A tryptophan on a helix of the target, a GNAT family N-acetyltransferase, stood out at a site that also took in several strands and a loop rich in charged residues.

Target sequence: MTEHESAQQEQGQQQGRGTVRLRRGAAEDAGAVTQVFLASRAAAMPYLPRVHSDEDTLAWITHVVLPDSTVWVAESEQGDVLGFASLEGTELDHLYLRPDVLRRGIGSRLLAQVREASPEELTLHVFQRNTAARAFYERHGFTAVDFNDGSRNEENEPDATYRWVAGG

Starting nanobody (VHH) sequence: EVQLVESGGGVVQPGGSLRLSCAASGSYVSLLLMFWYRQAAGIERELIATIFSNGIAKYVDSVKGRFTISRDNSENTMYLQMNSLRAEDTGLYYCAAKPPYPLSRSDYWGQGTLVTVSS

Backbone model:
Amino acid sequence: MTEHESAQQEQGQQQGRGTVRLRRGAAEDAGAVTQVFLASRAAAMPYLPRVHSDEDTLAWITHVVLPDSTVWVAESEQGDVLGFASLEGTELDHLYLRPDVLRRGIGSRLLAQVREASPEELTLHVFQRNTAARAFYERHGFTAVDFNDGSRNEENEPDATYRWVAGG
Amino acid sequence: EVQLVESGGGVVQPGGSLRLSCAASGSYVSLLLMFWYRQAAGIERELIATIFSNGIAKYVDSVKGRFTISRDNSENTMYLQMNSLRAEDTGLYYCAAKPPYPLSRSDYWGQGTLVTVSS
């Protein structure tokens, strides 16, 4: 179990209702994953410029993210995609949730799947102004190892590199 | 996976011009954020120009006005037009790329192409 919210979910109050299943993402998830990606970024990071069209973002998720990464989705009992994570080697490229399902422990469960696939270390990048994401990763044992002014990312927004190492 | 191959390096006199090419192959390379770096002897590799997938370009001060980065997405090729070359422009020039969004630290790299500016 990854957090106290998971313990609350195990108390039976949510038995059979609102159960969330984690599974591997597949090509047919591209549309739903794209909507989570766009909605999550718009809600969490409204200060980011719009660099790519929705159409180009869908094409990138369809033809690059899903085929070239290990992807997990969090799925409701109704089959709705609530969130996803993607791993490329030891890089956690993405971890996004629909804004309406935050604070239910879903992010922690997705991260646990990622750690099972990369059990010794993980690296990720996060915008410095995304304080909620930074707090989440810090609670899960990640440490900031680099900060930059954003001149090398397409949003021109300061970002940070975080690292997690098992046993550290 | 993405692969990058540079070409167009050579020997040129001061004040001359060269055009470098970077051929990209792989899935959806038209969305990549792409870069030119250079490395002179005894110096760390330095970023000199960036081109975004939408064609917007940025340059370091030492090459502004002399170098032009461009891309042709129909040919999946990035270019660096180098004019008014100086001796200090001599070095190994690298093409590099990142996928869209800041997803990964891992850049894709080419092998480099040598530019020598000498009289």

All structures and binding outcomes here were predicted from modelled interfaces, not measured. Numbering is sequential along each chain and follows no antibody scheme. Each round mutated the parent, the best binder up to that point.

Round 1 tested K58R/P102S, at residues that only grazed target N156 and N153, respectively. This binder was predicted to be a far stronger hit than the start and became the parent. R58 in CDR2 packed against and hydrogen-bonded to target N156, S102 stayed peripheral, and binder R105 gained a salt bridge to target D146. Arginine's reach may have helped, though neither mutation was tested alone.

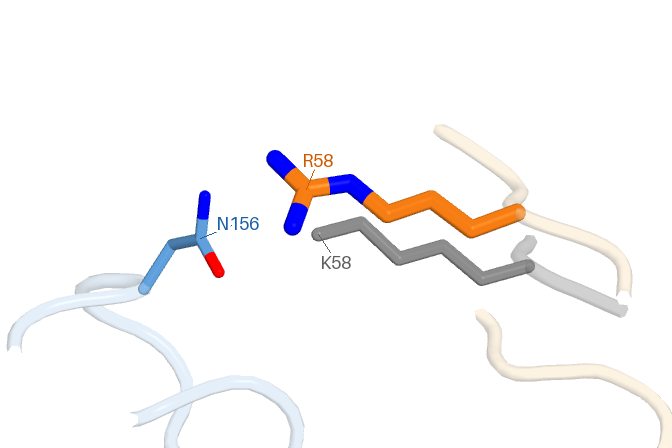
K58R beside target N156, with the old side chain gray, the new one orange and the target residue blue. Throughout, dashed lines are the polar contacts of just the one model drawn; only those that persist from model to model count as bonds in the text.

Round 2 made Y28I in CDR1, where tyrosine lay against target A59 and H63 and hydrogen-bonded to the latter. The mutation was expected to strengthen the complex and was kept. I28 retained both packing partners, and binder L47 met target R152, although salt bridges to target D146 and R152 disappeared. A compact hydrophobe may suit this helix, but the contacts did not clearly explain the gain.

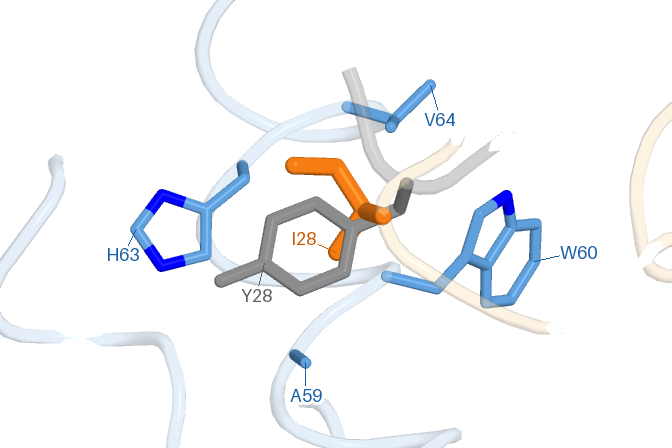
Y28I with target A59, W60, H63 and V64.

Round 3 made L103R in CDR3, where leucine rested on target H125, F127, N153 and D159. The variant was predicted to bind worse and was dropped. R103 formed a salt bridge with D159 but lost F127, suggesting that nonpolar packing was worth more here than a charge pair.

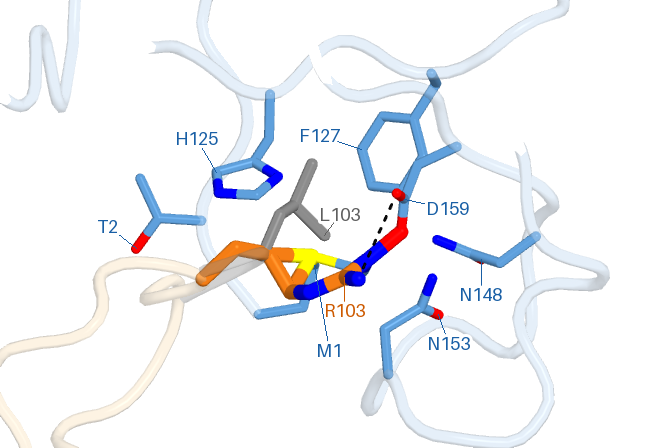
L103R with target residues including H125, F127, N153 and D159.

Round 4 tested V29Y/S102K. V29 touched target D56, while S102 had no lasting partner. The binder was modelled as a far weaker hit than the parent. K102 formed salt bridges with target E88 and D93, but Y29 made no stable contact and binder I28 left target A59 and H63. Disturbed CDR1 packing may have outweighed the new charge pairs.

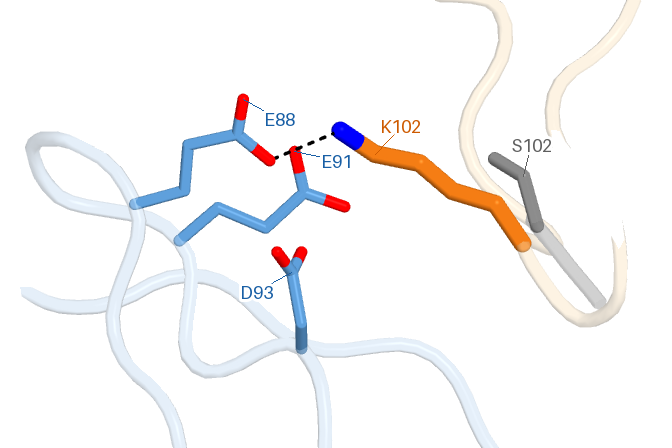
S102K with target E88, E91 and D93.

Round 5 tested F52L/R58L in CDR2. F52 skimmed the target loop from S151 to N156, and R58 hydrogen-bonded to the S151 backbone. The pair was expected to weaken the complex greatly. Neither leucine engaged the target steadily, so CDR2 probably lost its hold on that loop.

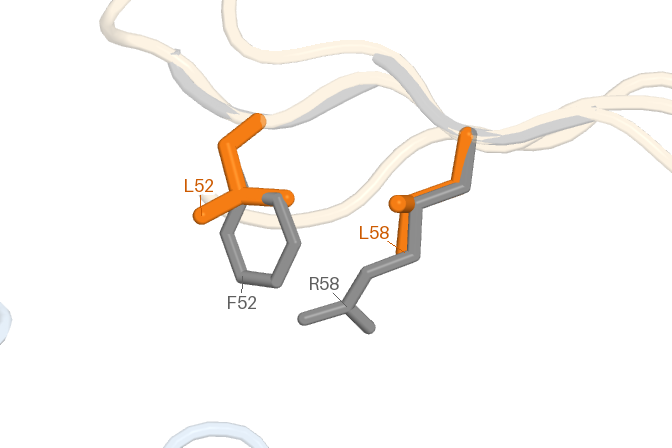
F52L/R58L, with the old binder laid onto the new pose and no target residue near enough to draw.

Round 6 combined L32I/R58Q. L32 sat against target V51, H52 and E154, and R58 held the target S151 backbone. The variant was predicted to bind about as well, and the parent stayed. I32 kept the same partners while Q58 only brushed S151, suggesting that this hydrogen bond was dispensable.

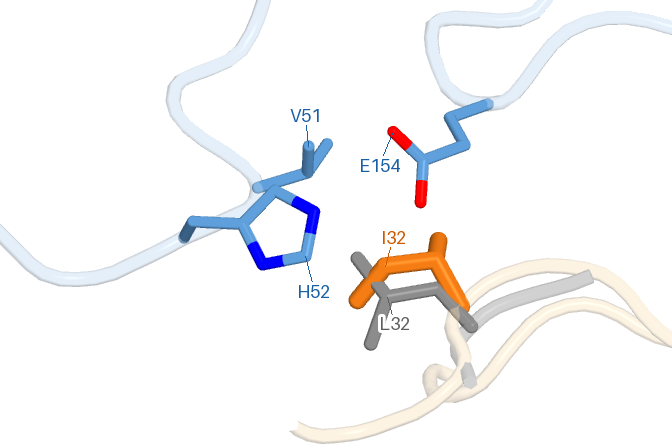
L32I with target V51, H52 and E154.

Round 7 tested I28H/L32W. I28 contacted target A59 and H63, and L32 contacted target V51, H52 and E154. This binder was computed to be a weaker hit. H28 kept only H63 and W32 had no steady partner, perhaps because the indole was too bulky for leucine's place.

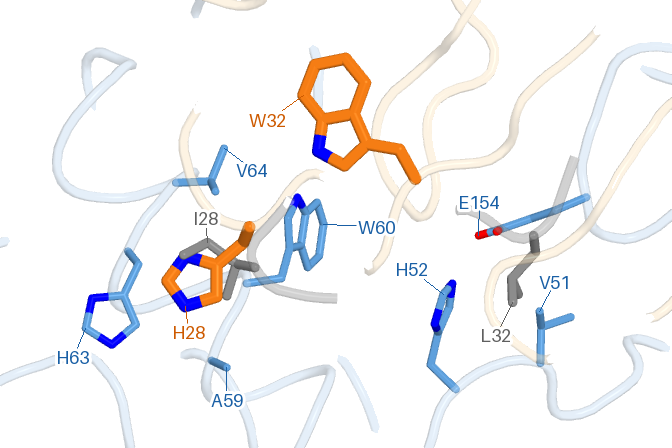
I28H/L32W with target residues including V51, H52, A59, H63 and E154.

Round 8 made Y101E/R105D in CDR3. Y101 nestled among target F37, R41, H52, T57 and W60, hydrogen-bonding to T57 and making a backbone hydrogen bond with E154. R105 grazed target R152. The mutations were expected to weaken the complex sharply. E101 kept F37 and W60 and paired with R41, but lost both hydrogen bonds and approached target E155, while D105 merely brushed target H125. Lost ring packing and charge repulsion were plausible causes.

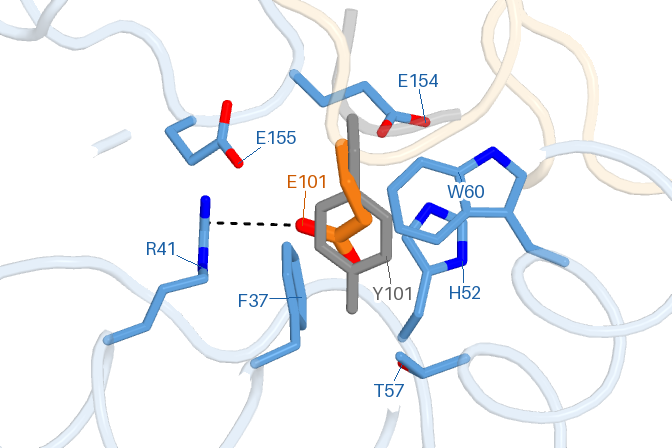
Y101E with target F37, R41, H52, T57, W60, E154 and E155.

Round 9 tried Y101D/R105K, replacing the same enclosed tyrosine and peripheral arginine. The variant was predicted to bind far worse. D101 formed a salt bridge with target R41 but lost H52 and T57 and lay near the acidic E154 and E155. Binder K105 found no lasting partner. Again, a charge pair seemed a poor substitute for the ring.

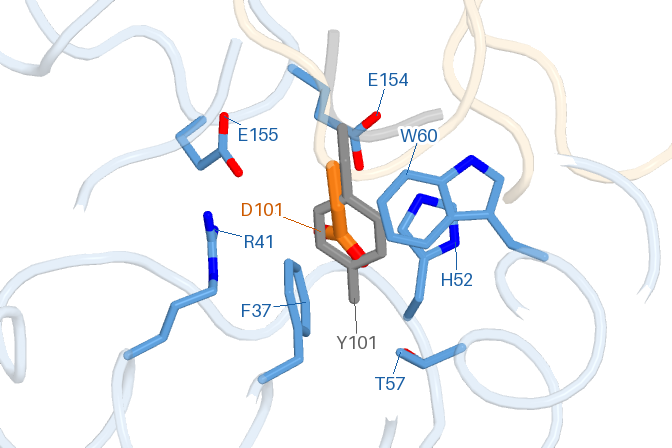
Y101D with target F37, R41, H52, T57, W60, E154 and E155.

Round 10 tested T50V/Y101R. T50 had no stable target contact, while Y101 filled the pocket beside target W60. The binder was modelled as a far weaker hit. V50 remained unengaged. R101 preserved many of tyrosine's contacts but placed its charge near target R41, so the pocket appeared to hold a repelling neighbour for either charge.

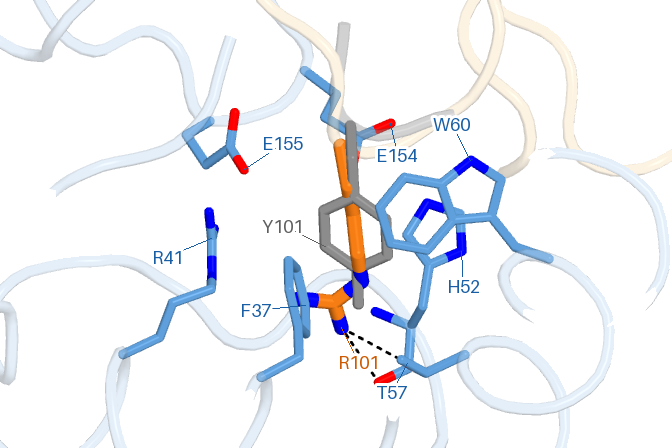
Y101R with target F37, R41, H52, T57, W60, E154 and E155.

Round 11 combined L32I/F52T. L32 leaned on target V51, H52 and E154, and F52 lightly touched target S151, N153, E154 and N156. The pair was expected to strengthen the complex, and this variant became the parent. I32 lost steady contact, but T52 packed against E154, binder N54 reached V51, and binder R105 regained target D146. A smaller residue at 52 may have let CDR2 settle closer, although F52T was never tested alone.

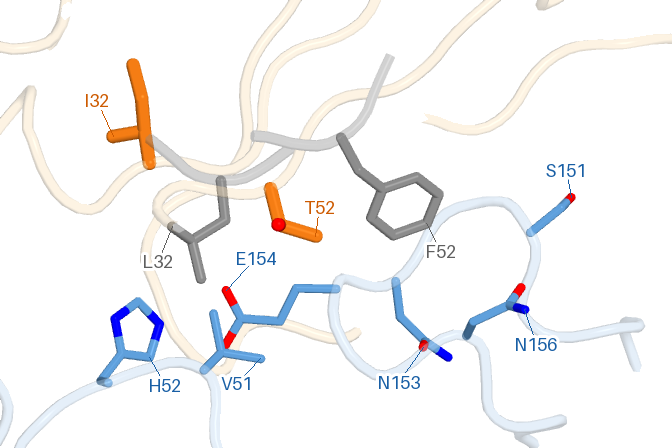
L32I/F52T with target V51, H52, S151, N153, E154 and N156.

Round 12 tested L31F/Y101R. L31 touched target D56, and Y101 occupied its pocket. The variant was predicted to bind far worse. It could not be placed reliably on the target, so no contacts could explain the result.

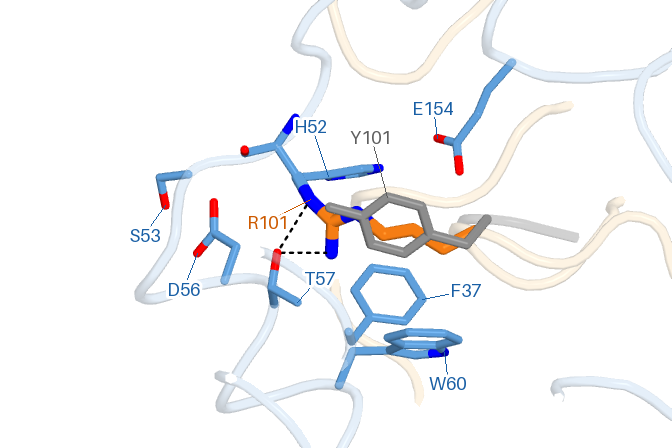
Y101R with target residues including F37, H52, T57 and W60.

Round 13 made L33W/P100M. L33 lay on target N153 and E154, and P100 on target H52 and W60. The binder was computed to be a far weaker hit. Both replacements kept those partners, with W33 adding target R152 and M100 adding target D56 and a backbone hydrogen bond to W60. However, binder L31, F35 and T52 lost their packing on target D56, R152 and E154, respectively. The larger side chains may have displaced their neighbours.

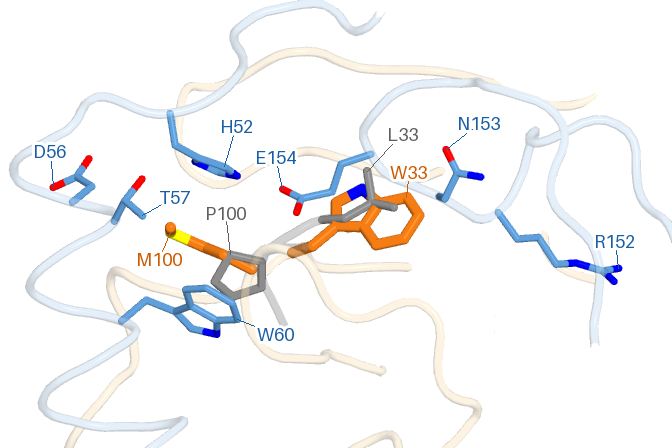
L33W/P100M with target residues including H52, D56, W60, R152 and E154.

Round 14 tested L31Q/P100L, with L31 starting against target D56 and P100 against target H52 and W60. The mutations were expected to weaken the complex greatly. Q31 shifted to target A59 and W60, and L100 kept proline's partners, but binder L33, T52 and N54 each lost packing. As in the previous round, proline's rigidity may have been needed to position the loops.

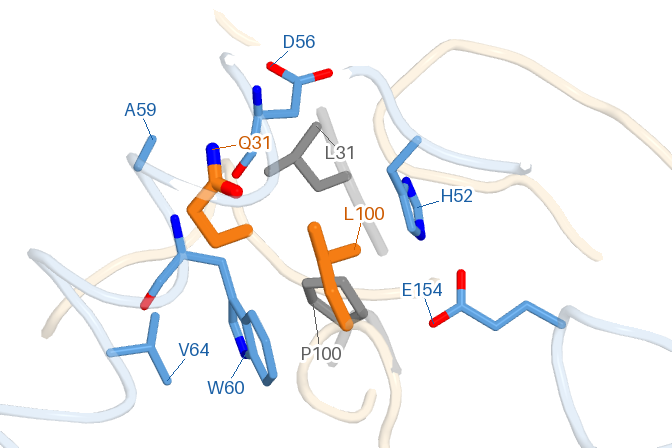
L31Q/P100L with target H52, D56, A59, W60, V64 and E154.

Round 15 made Y101R/R105L, replacing the pocket tyrosine and an arginine that now paired with target D146 and hydrogen-bonded to target T161. The variant was predicted to bind far worse. R101 gained a salt bridge to target E154 but again sat near R41, and L105 held neither of its predecessor's partners. Both changes could have contributed.

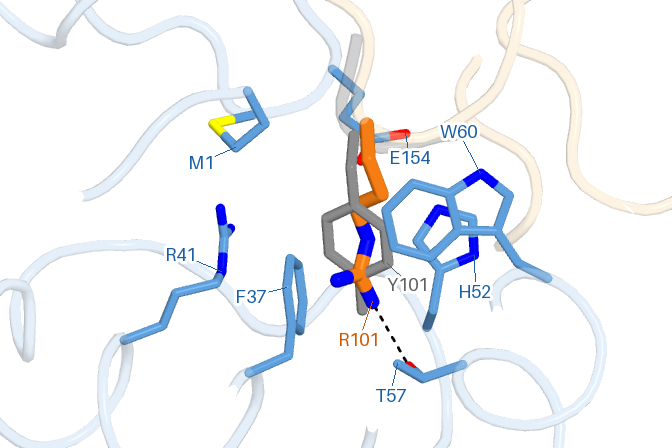
Y101R with target residues including F37, R41, W60 and E154.

Round 16 tested F35Y/L103R. F35 rested on target R152, and L103 on target H125, V126, F127, N153 and D159. This binder was predicted to be a far weaker hit. Y35 disengaged, R103 paired with target E155 but approached R41, and binder R105 lost target D146. Consistent with round 3, arginine seemed ill suited to leucine's patch, though F35Y may have added to the cost.

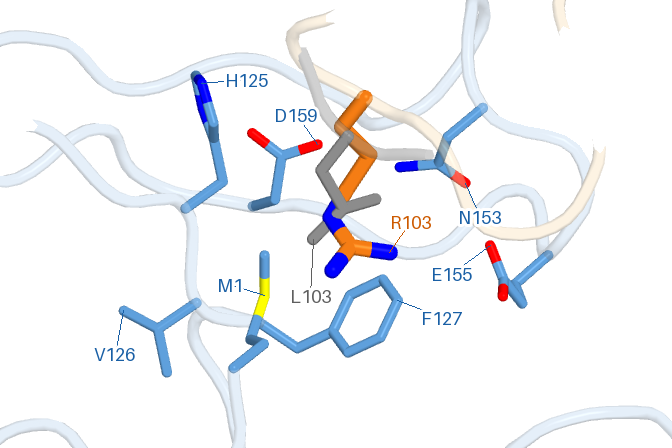
L103R with target residues including H125, V126, F127, E155 and D159.

Round 17 combined S53Y/Y101S. S53 grazed target V51 and H52, while Y101 filled the pocket. The pair was expected to weaken the complex severely. No dependable pose emerged, so an emptied pocket remained only a plausible explanation.

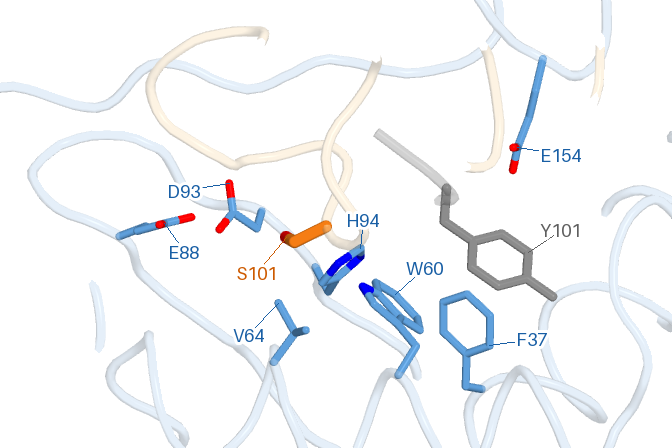
Y101S, laid onto the parent's pose, with target residues including F37, W60 and E154.

The best design was the round 11 variant, carrying Y28I/L32I/F52T/K58R/P102S. It had a confidently modelled interface and was predicted to bind far better than the start.

Final sequence: EVQLVESGGGVVQPGGSLRLSCAASGSIVSLILMFWYRQAAGIERELIATITSNGIARYVDSVKGRFTISRDNSENTMYLQMNSLRAEDTGLYYCAAKPPYSLSRSDYWGQGTLVTVSS

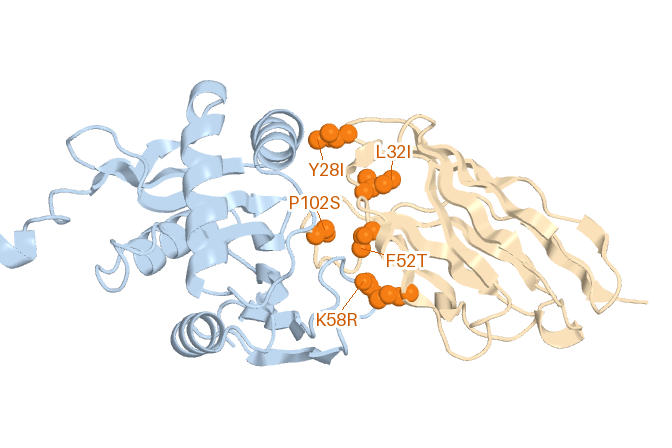
The final complex, with the target pale blue, the binder pale orange and side chains that differ from the start as orange spheres.

The predictions favored an interface centred on CDR3: tyrosine at 101 among target F37, R41, H52, T57 and W60, proline at 100 against H52 and W60, leucine at 103 on the H125 to F127 strand, and arginine at 105 reaching D146. Around that core they favored isoleucine at 28 against the helix, leucine at 31, and moderate bulk at 32 and 33. The target's R152 to N156 loop was best met by aromatic binder residues F35 and Y37, a small residue at 52 and a long polar one at 58.

They disfavored charge at binder positions 101 and 103, bulkier residues at 29, 32, 33 and 100, and leucines at both 52 and 58. Only Y28I and L103R were tested alone, so the other preferences were less certain. Across the series, new salt bridges did not appear to repay the loss of well-fitted packing.